An arginine on a helix of the large ribosomal subunit protein mL53 from Lipomycetaceae marks the site examined here, offering a nanobody both a charged tip and a long aliphatic stem. All structures and effects on binding are computed predictions, not measurements.

Target sequence: MMTKYFTSAIVRFDPLSQRKTARIFLARIPPTTRNLIKIRTEFLGKSSTDKPLISVTFRDGKTIDIDPSKESIGDVIERLDRHSRALHLQEQMNS

Starting nanobody: EVQLVESGGGLVQAGGSLRLSCAASGFTLSNYSVDWYRQAPGKQRVVVASISVNGITGYSNSVKGRFTISRDNAKNTVYLQMNSLKPEDTAVYYCAAIDVERDSDEVDYWGQGTQVTVSS

Here is the predicted structure of the unmutated complex.
């Protein structure tokens, strides 16, 4: 997972949910970028009307919202990496 | 055999502090996300804190600023430091280990629980 261009992430999940996509996403943030990204975790209660969410904001201000209850970690990473690759190419062109 | 064992519970006066430990044996806890849950009498088990494999923490609103979750992978142990304890913190506290190597619905390991009682 290419995290270089992440500026913030919101990870909202039910800890008692058996689907682990949100937990795997957090585990894939490497130590080198962990302190550079503003990460907020939110727990869903049984009475919550909020949905599960992975929301990533990039350096260009784009935000990608993903429902971790409906997507595998592989699909999540592919969607995020697509935008990271675009930003990487743009950075290479400007240097 | 594989076990999670909580310790450090007890009776404490309001405003006091306790440190809970969750020690793993038979497996390496460093590969696991760890949660602390609590269950008060007549209520459902609810999450109070979580720590990811790489040390990203989360807290319920009821414990933010008072509780701190941490991990010591060298000791194969996760801690819950509980400060400014209130009578409403009275519950059985459970730790849980969640394997993040697989995207599956599997519940991995629960501890047996430790009682925390906060007197006024």
């Amino acid at each position: 997972m290419m995290t270089k261009y992440f500026t913030s992430a919101i990870v909202r999940f039910d800890p008692l949910s058996q689907r682990k996509t949100a937990r795997i996403f957090l585990a894939r943030i490497p130590p080198t970028t962990r302190n550079l990204i503003k990460i907020r975790t939110e727990f869903l209660g049984k009475s919550s009307t909020d949905k599960p969410l992975i929301s990533v904001t990039f350096r260009d201000g784009k935000t990608i919202d993903i429902d971790p209850s409906k997507e595998s970690i592989g699909d999540v990473i592919e969607r995020l990496d697509r935008h990271s690759r675009a930003l990487h190419l743009q950075e290479q062109m400007n240097s | 055999e594989v076990q999670l064992v909580e310790s450090g519970g007890g009776l404490v006066q309001a405003g006091g502090s306790l440190r809970l430990s969750c020690a793993a044996s038979g497996f390496t806890l460093s590969n696991y996300s760890v949660d602390w849950y609590r269950q008060a009498p007549g209520k459902q088990r609810v999450v109070v804190a979580s720590i990811s494999v790489n040390g990203i923490t989360g807290y319920s609103n009821s414990v933010k600023g008072r509780f701190t979750i941490s991990r010591d992978n060298a000791k194969n142990t996760v801690y819950l430091q509980m400060n400014s304890l209130k009578p409403e913190d009275t519950a059985v506290y459970y730790c849980a280990a969640i394997d993040v190597e697989r995207d599956s619905d599997e519940v991995d390991y629960w501890g047996q629980g430790t009682q925390v009682t906060v007197s006024s």

Numbering is sequential along each chain and follows no antibody scheme. The arginine, target R23, initially meets binder S33 and D35 in CDR1 and I98 and V100 in CDR3. CDR2 lies against target L26, I29, R34 and I39, while the framework covers the target loop bearing P15 and L16.

## Variant 1: D99->Q

The edit D99->Q changes a CDR3 residue whose backbone hydrogen-bonds to target K20. The variant is predicted to bind more tightly than the starting design, and the edit is carried forward. Q99 keeps the backbone bond, while binder D105 and E106 lose contact with target Q18 and K20, respectively. These contacts do not explain the gain.

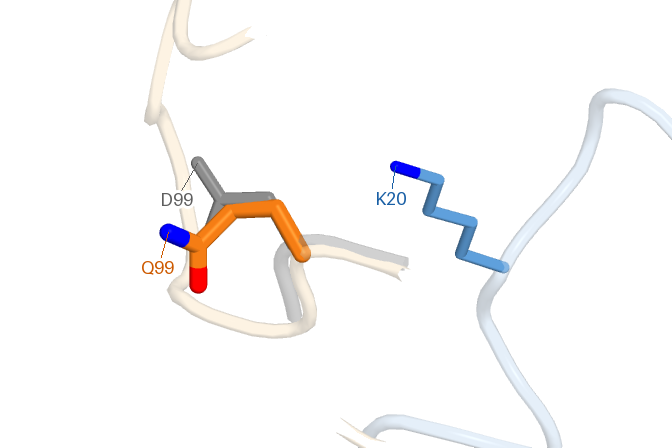
D99->Q beside target K20, with the old side chain in gray, the new one in orange and the target in blue. These views use one predicted model apiece and draw its polar contacts as dashes; the text goes by what most predictions agree on, which may be fewer bonds.

## Variant 2: N54->S

In CDR2, N54->S shortens a residue that hydrogen-bonds to the backbone of target L26 and I29 and, through its own backbone, to R34. Predicted binding is essentially unchanged, and N54 stays. Serine keeps the bonds to L26 and R34, and its new contact with target A27 may offset the lost bond to I29.

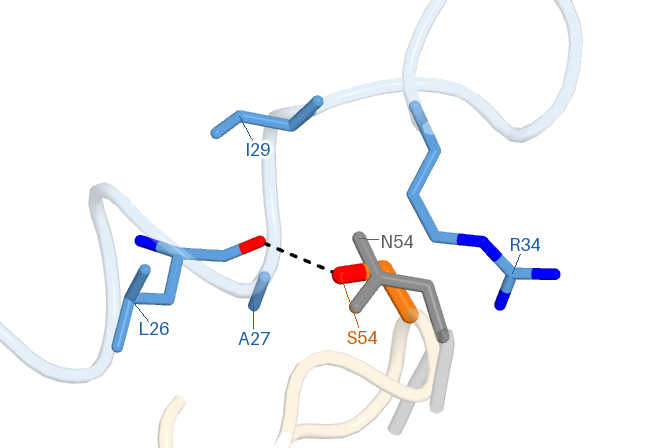
N54->S with target L26, A27, I29 and R34.

## Variant 3: I98->L

The edit I98->L moves the branch point of a CDR3 side chain resting against target K20 and R23. The modelled interaction gets much weaker. Leucine touches the same residues, but binder Y37 loses its hydrogen bond to the target P15 backbone, and binder D108 its salt bridge to K20. In this setting, the altered shape may shift neighbouring contacts.

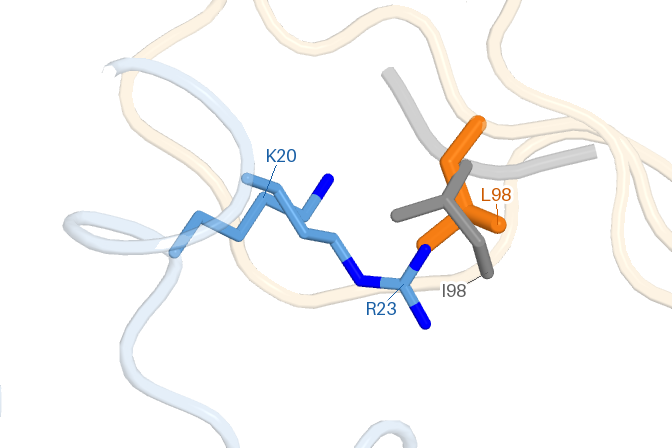
I98->L with target K20 and R23.

## Variant 4: D35->Y

In CDR1, D35->Y puts an aromatic ring in place of the salt-bridge partner of target R23. Predicted binding is reduced. Tyrosine lies against target F13, P15 and R23, and binder V47 reaches target L16. However, the salt bridge disappears, as do hydrogen bonds from binder S33, Y37 and T57 to target R23, P15 and T41, respectively. Here the added packing apparently fails to repay the polar losses.

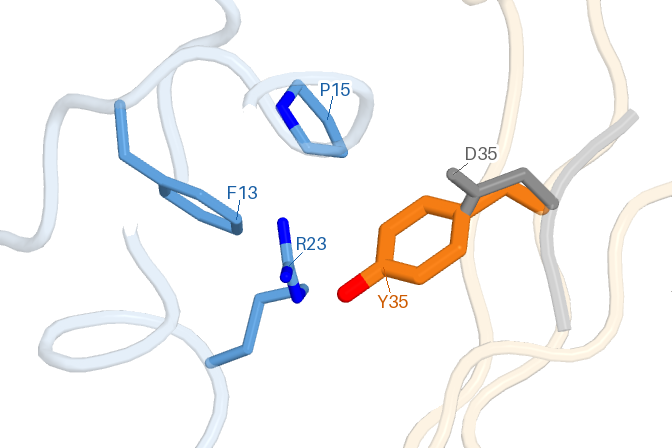
D35->Y with target F13, P15 and R23.

## Variant 5: S33->T and I56->D

S33->T adds a methyl group to a CDR1 residue hydrogen-bonded to target R23, and I56->D replaces a CDR2 side chain nestled among target L26, I29, R34 and I39. The variant is predicted to bind far more weakly, with no reliable placement on the target. Burying a carboxylate in a largely nonpolar patch is a likely cause, although neither edit is tested alone.

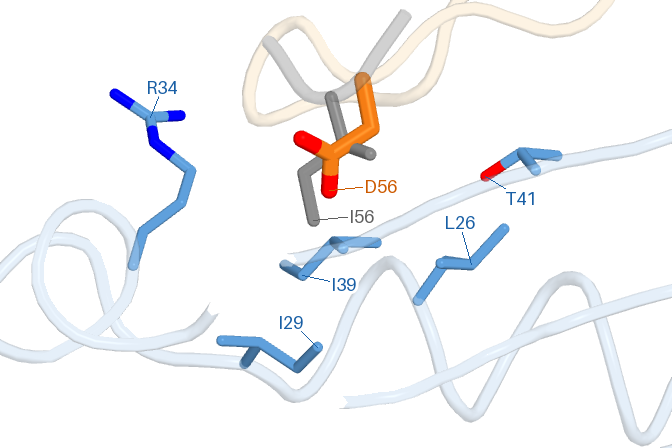
I56->D with target L26, I29, R34, I39 and T41.

## Variant 6: S50->R

The edit S50->R introduces a long, charged side chain where a small CDR2 residue sits against target F43. Predicted binding is sharply reduced, and the arrangement of the complex becomes uncertain. Arginine is probably too large for this space and may also be repelled by target R23.

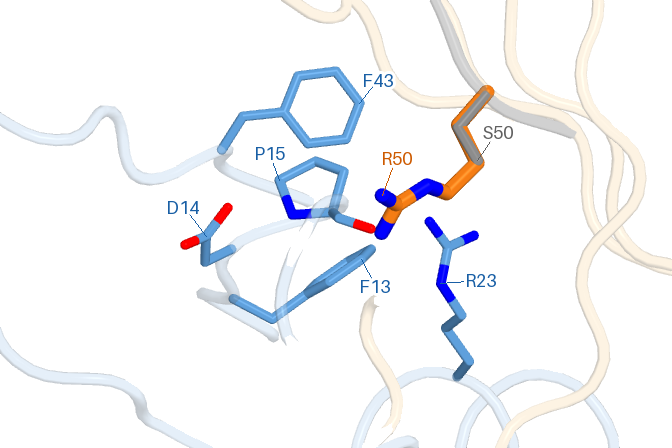
S50->R laid onto the earlier design's pose, with target F13, D14, P15, R23 and F43.

## Variant 7: S33->V, I98->L and Q99->D

S33->V removes a hydroxyl bonded to target R23, I98->L reshapes the side chain on target K20 and R23, and Q99->D restores the original residue at the backbone bond to K20. The modelled interaction is much weaker than for the best design so far. D99 keeps its bond, but V33 and L98 only graze R23, and binder Y37 loses its bond to target P15. A looser hold on R23 may contribute, though I98->L alone already causes a large drop.

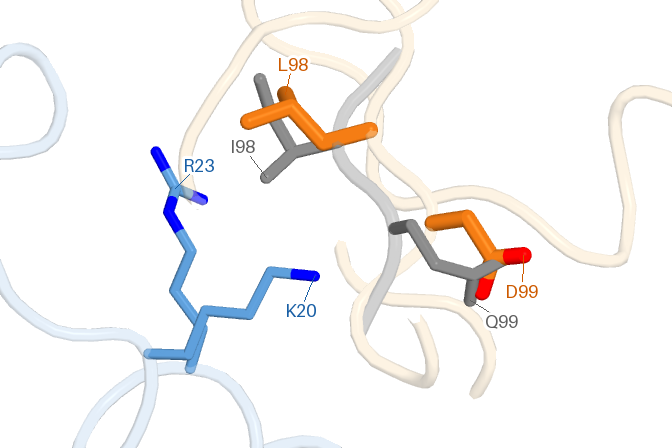
I98->L and Q99->D with target K20 and R23.

## Variant 8: N54->A, I98->A and Q99->N

N54->A removes the amide bonded to the backbone of target L26 and I29, I98->A trims the side chain on target K20 and R23, and Q99->N shortens a residue whose backbone bonds to K20. Predicted binding is greatly reduced. No dependable binding geometry emerges, plausibly because CDR2 hydrogen bonding and CDR3 packing are cut back together.

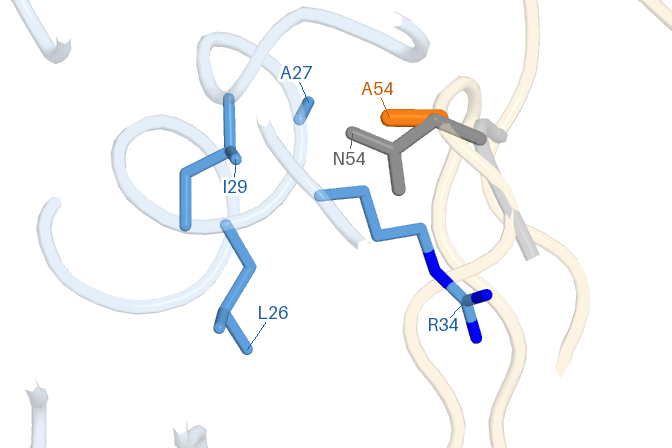
N54->A with target L26, A27, I29 and R34.

## Variant 9: V53->F and I98->Q

V53->F enlarges a CDR2 residue touching target A27, while I98->Q makes the side chain against target K20 and R23 polar. This variant is predicted to bind much more weakly, and its position on the target is unresolved. Crowding at A27, poorer nonpolar packing or both could be responsible.

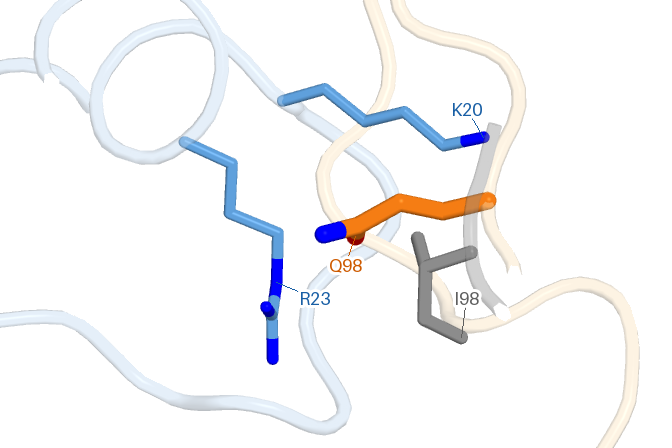
I98->Q with target K20 and R23.

## Variant 10: D35->F, Y59->T and D108->E

D35->F removes the charge paired with target R23, Y59->T shrinks a CDR2 residue that brushes target T41 and F43, and D108->E lengthens the CDR3 salt-bridge partner of target K20. The modelled interaction gets far weaker, leaving no trustworthy contacts to inspect. Disturbing both charge pairs may be costly, but the edits' effects cannot be separated.

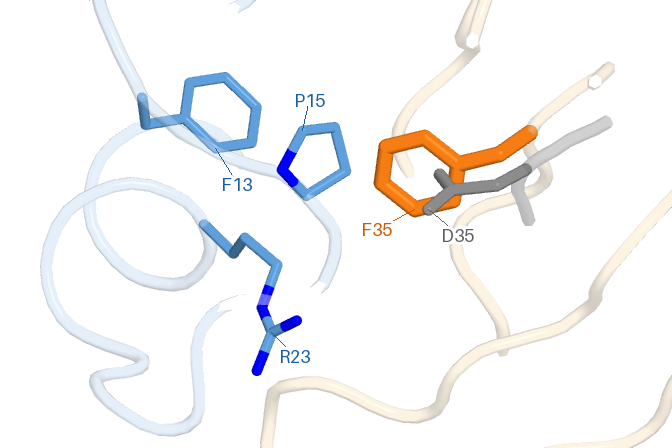
D35->F with target F13, P15 and R23.

## Variant 11: I98->Q

Made alone, I98->Q swaps the hydrocarbon against target K20 and R23 for an amide-bearing side chain. Predicted binding is reduced. Glutamine still lies on R23 but no longer on K20, and binder V53 loses contact with target A27. A polar group probably suits the aliphatic stems of the basic residues less well. The larger drop in variant 9 suggests that V53->F adds a penalty there.

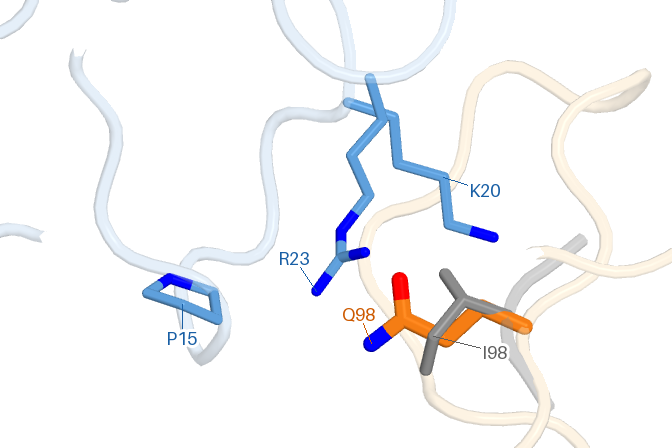
I98->Q with target P15, K20 and R23.

## Variant 12: E101->D and V107->P

E101->D and V107->P alter CDR3 residues that have no persistent contact with the target. The modelled interaction gets stronger, and both edits join Q99 in the best design so far. Neither new residue settles on the target, but binder R102 now rests against target I24. The effect is probably indirect, with the rigid proline, the shorter acid or both reshaping the loop.

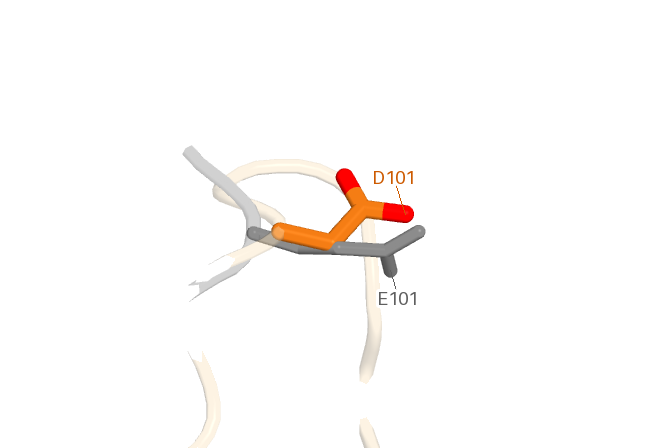
E101->D, with no target residue close enough to be drawn.

## Variant 13: D35->Y, I98->L and E106->L

D35->Y replaces the salt-bridge partner of target R23, I98->L changes the side chain on target K20 and R23, and E106->L removes a CDR3 charge that lacks a steady target contact. The variant is predicted to bind more tightly, and all three edits are kept.

Y35 lies against target F13, P15 and R23, L98 rests on R23, and L106 makes no lasting contact. The binder's Q99 backbone gains a hydrogen bond to R23, and framework V47 and W110 close on target L16. Binder S33 loses its bond to R23, and Y37 its contacts with P15.

D35->Y and I98->L each reduce predicted binding when made alone in the earlier background, so context appears to matter. They may fit better together, or depend on L106 or the edits of variant 12.

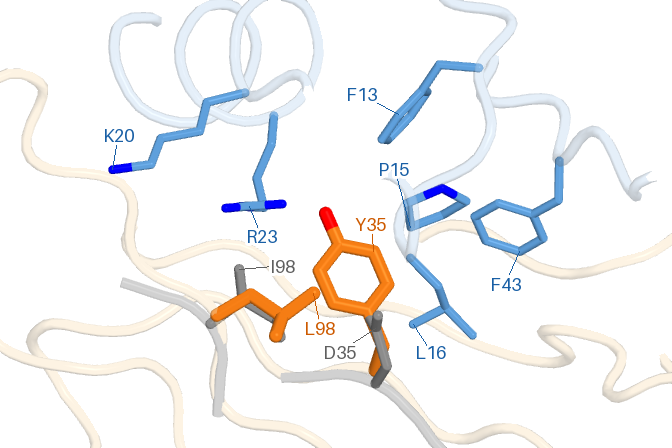
D35->Y and I98->L with target F13, P15, L16, K20, R23 and F43.

## Variant 14: G55->S

The edit G55->S adds a side chain to a CDR2 residue in marginal contact with target R34. Predicted binding stays about the same, and G55 is retained. Serine also only skims R34, suggesting that its hydroxyl finds little to engage.

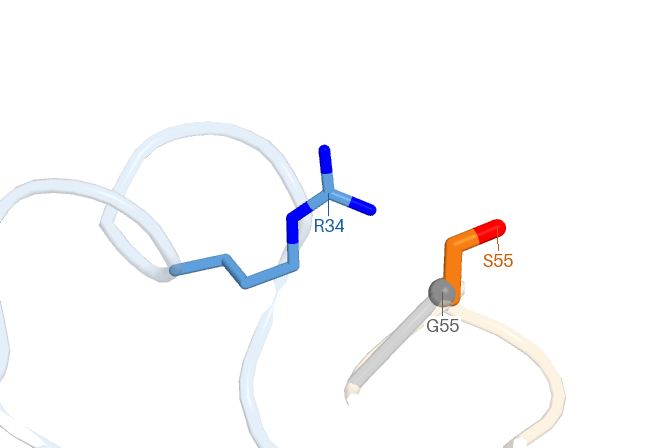
G55->S with target R34.

## Variant 15: L98->W

In CDR3, L98->W places a bulky indole where leucine rests on target R23. The modelled interaction becomes much weaker, and the nanobody cannot be placed with confidence. Tryptophan probably overfills a space that can hold a medium-sized aliphatic side chain.

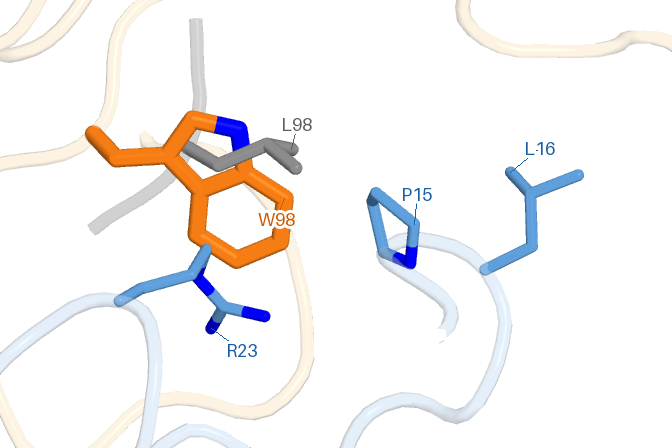
L98->W with target P15, L16 and R23.

## Variant 16: S50->I

The edit S50->I makes the CDR2 residue against target F43 larger and nonpolar. The variant is predicted to bind more weakly. Isoleucine still touches F43 but gains no new partner. Together with S50->R, this suggests a preference for a small side chain here.

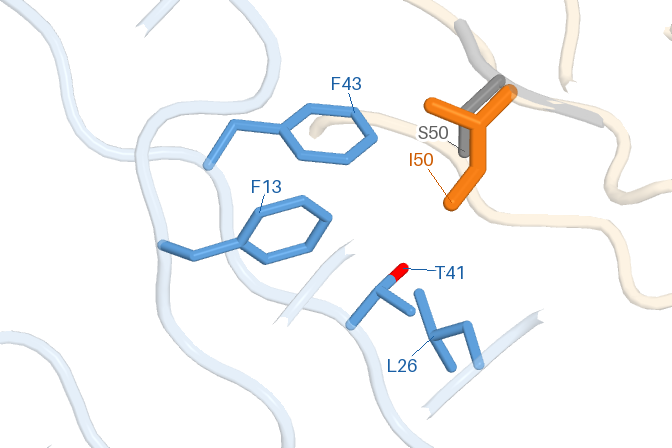
S50->I with target F13, L26, T41 and F43.

## Final design and target preferences

The best design overall is variant 13, which carries D35->Y, I98->L, D99->Q, E101->D, E106->L and V107->P. It is predicted to bind far more tightly than the starting nanobody, and its interface is modelled with confidence.

Final sequence: EVQLVESGGGLVQAGGSLRLSCAASGFTLSNYSVYWYRQAPGKQRVVVASISVNGITGYSNSVKGRFTISRDNAKNTVYLQMNSLKPEDTAVYYCAALQVDRDSDLPDYWGQGTQVTVSS

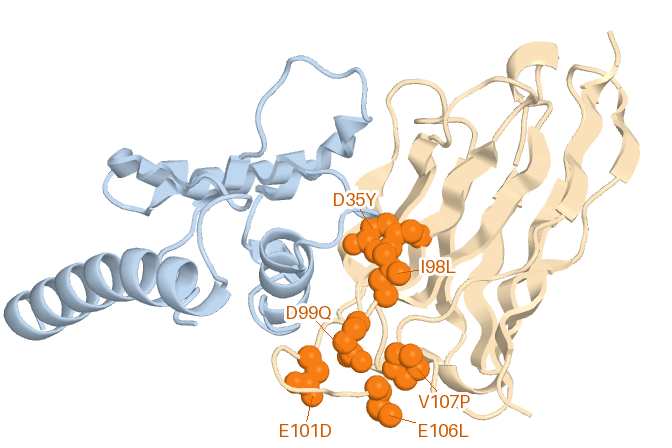
The whole final complex, with the target in pale blue, the binder in pale orange and side chains that differ from the start as orange spheres.

The predictions favor a binder that surrounds target R23 with close packing: tyrosine at position 35, a medium-sized aliphatic residue at 98 and valine at 100, supported by a backbone hydrogen bond from Q99. Y35 and L98 are favored only as part of a combination that includes D101, L106 and P107, none of which steadily touches the target.

On one flank, the nonpolar surfaces of framework Y37, R45, V47 and W110 cover target L16, with V47 also reaching P15 and F43. On the other, CDR2 supplies hydrophobic I56 for the patch around target L26, I29 and I39, compact V53 against target A27, and a small hydrogen-bonding residue at 54, either asparagine or serine, for the target backbone. Binder position 50, facing target F43, fares best as serine.

The predictions disfavor large side chains at binder position 50 and glutamine or tryptophan at 98. With less certainty, because the evidence comes from combined edits, they also argue against a negative charge at 56, an aromatic ring at 53 and trimming both 54 and 98 to alanine.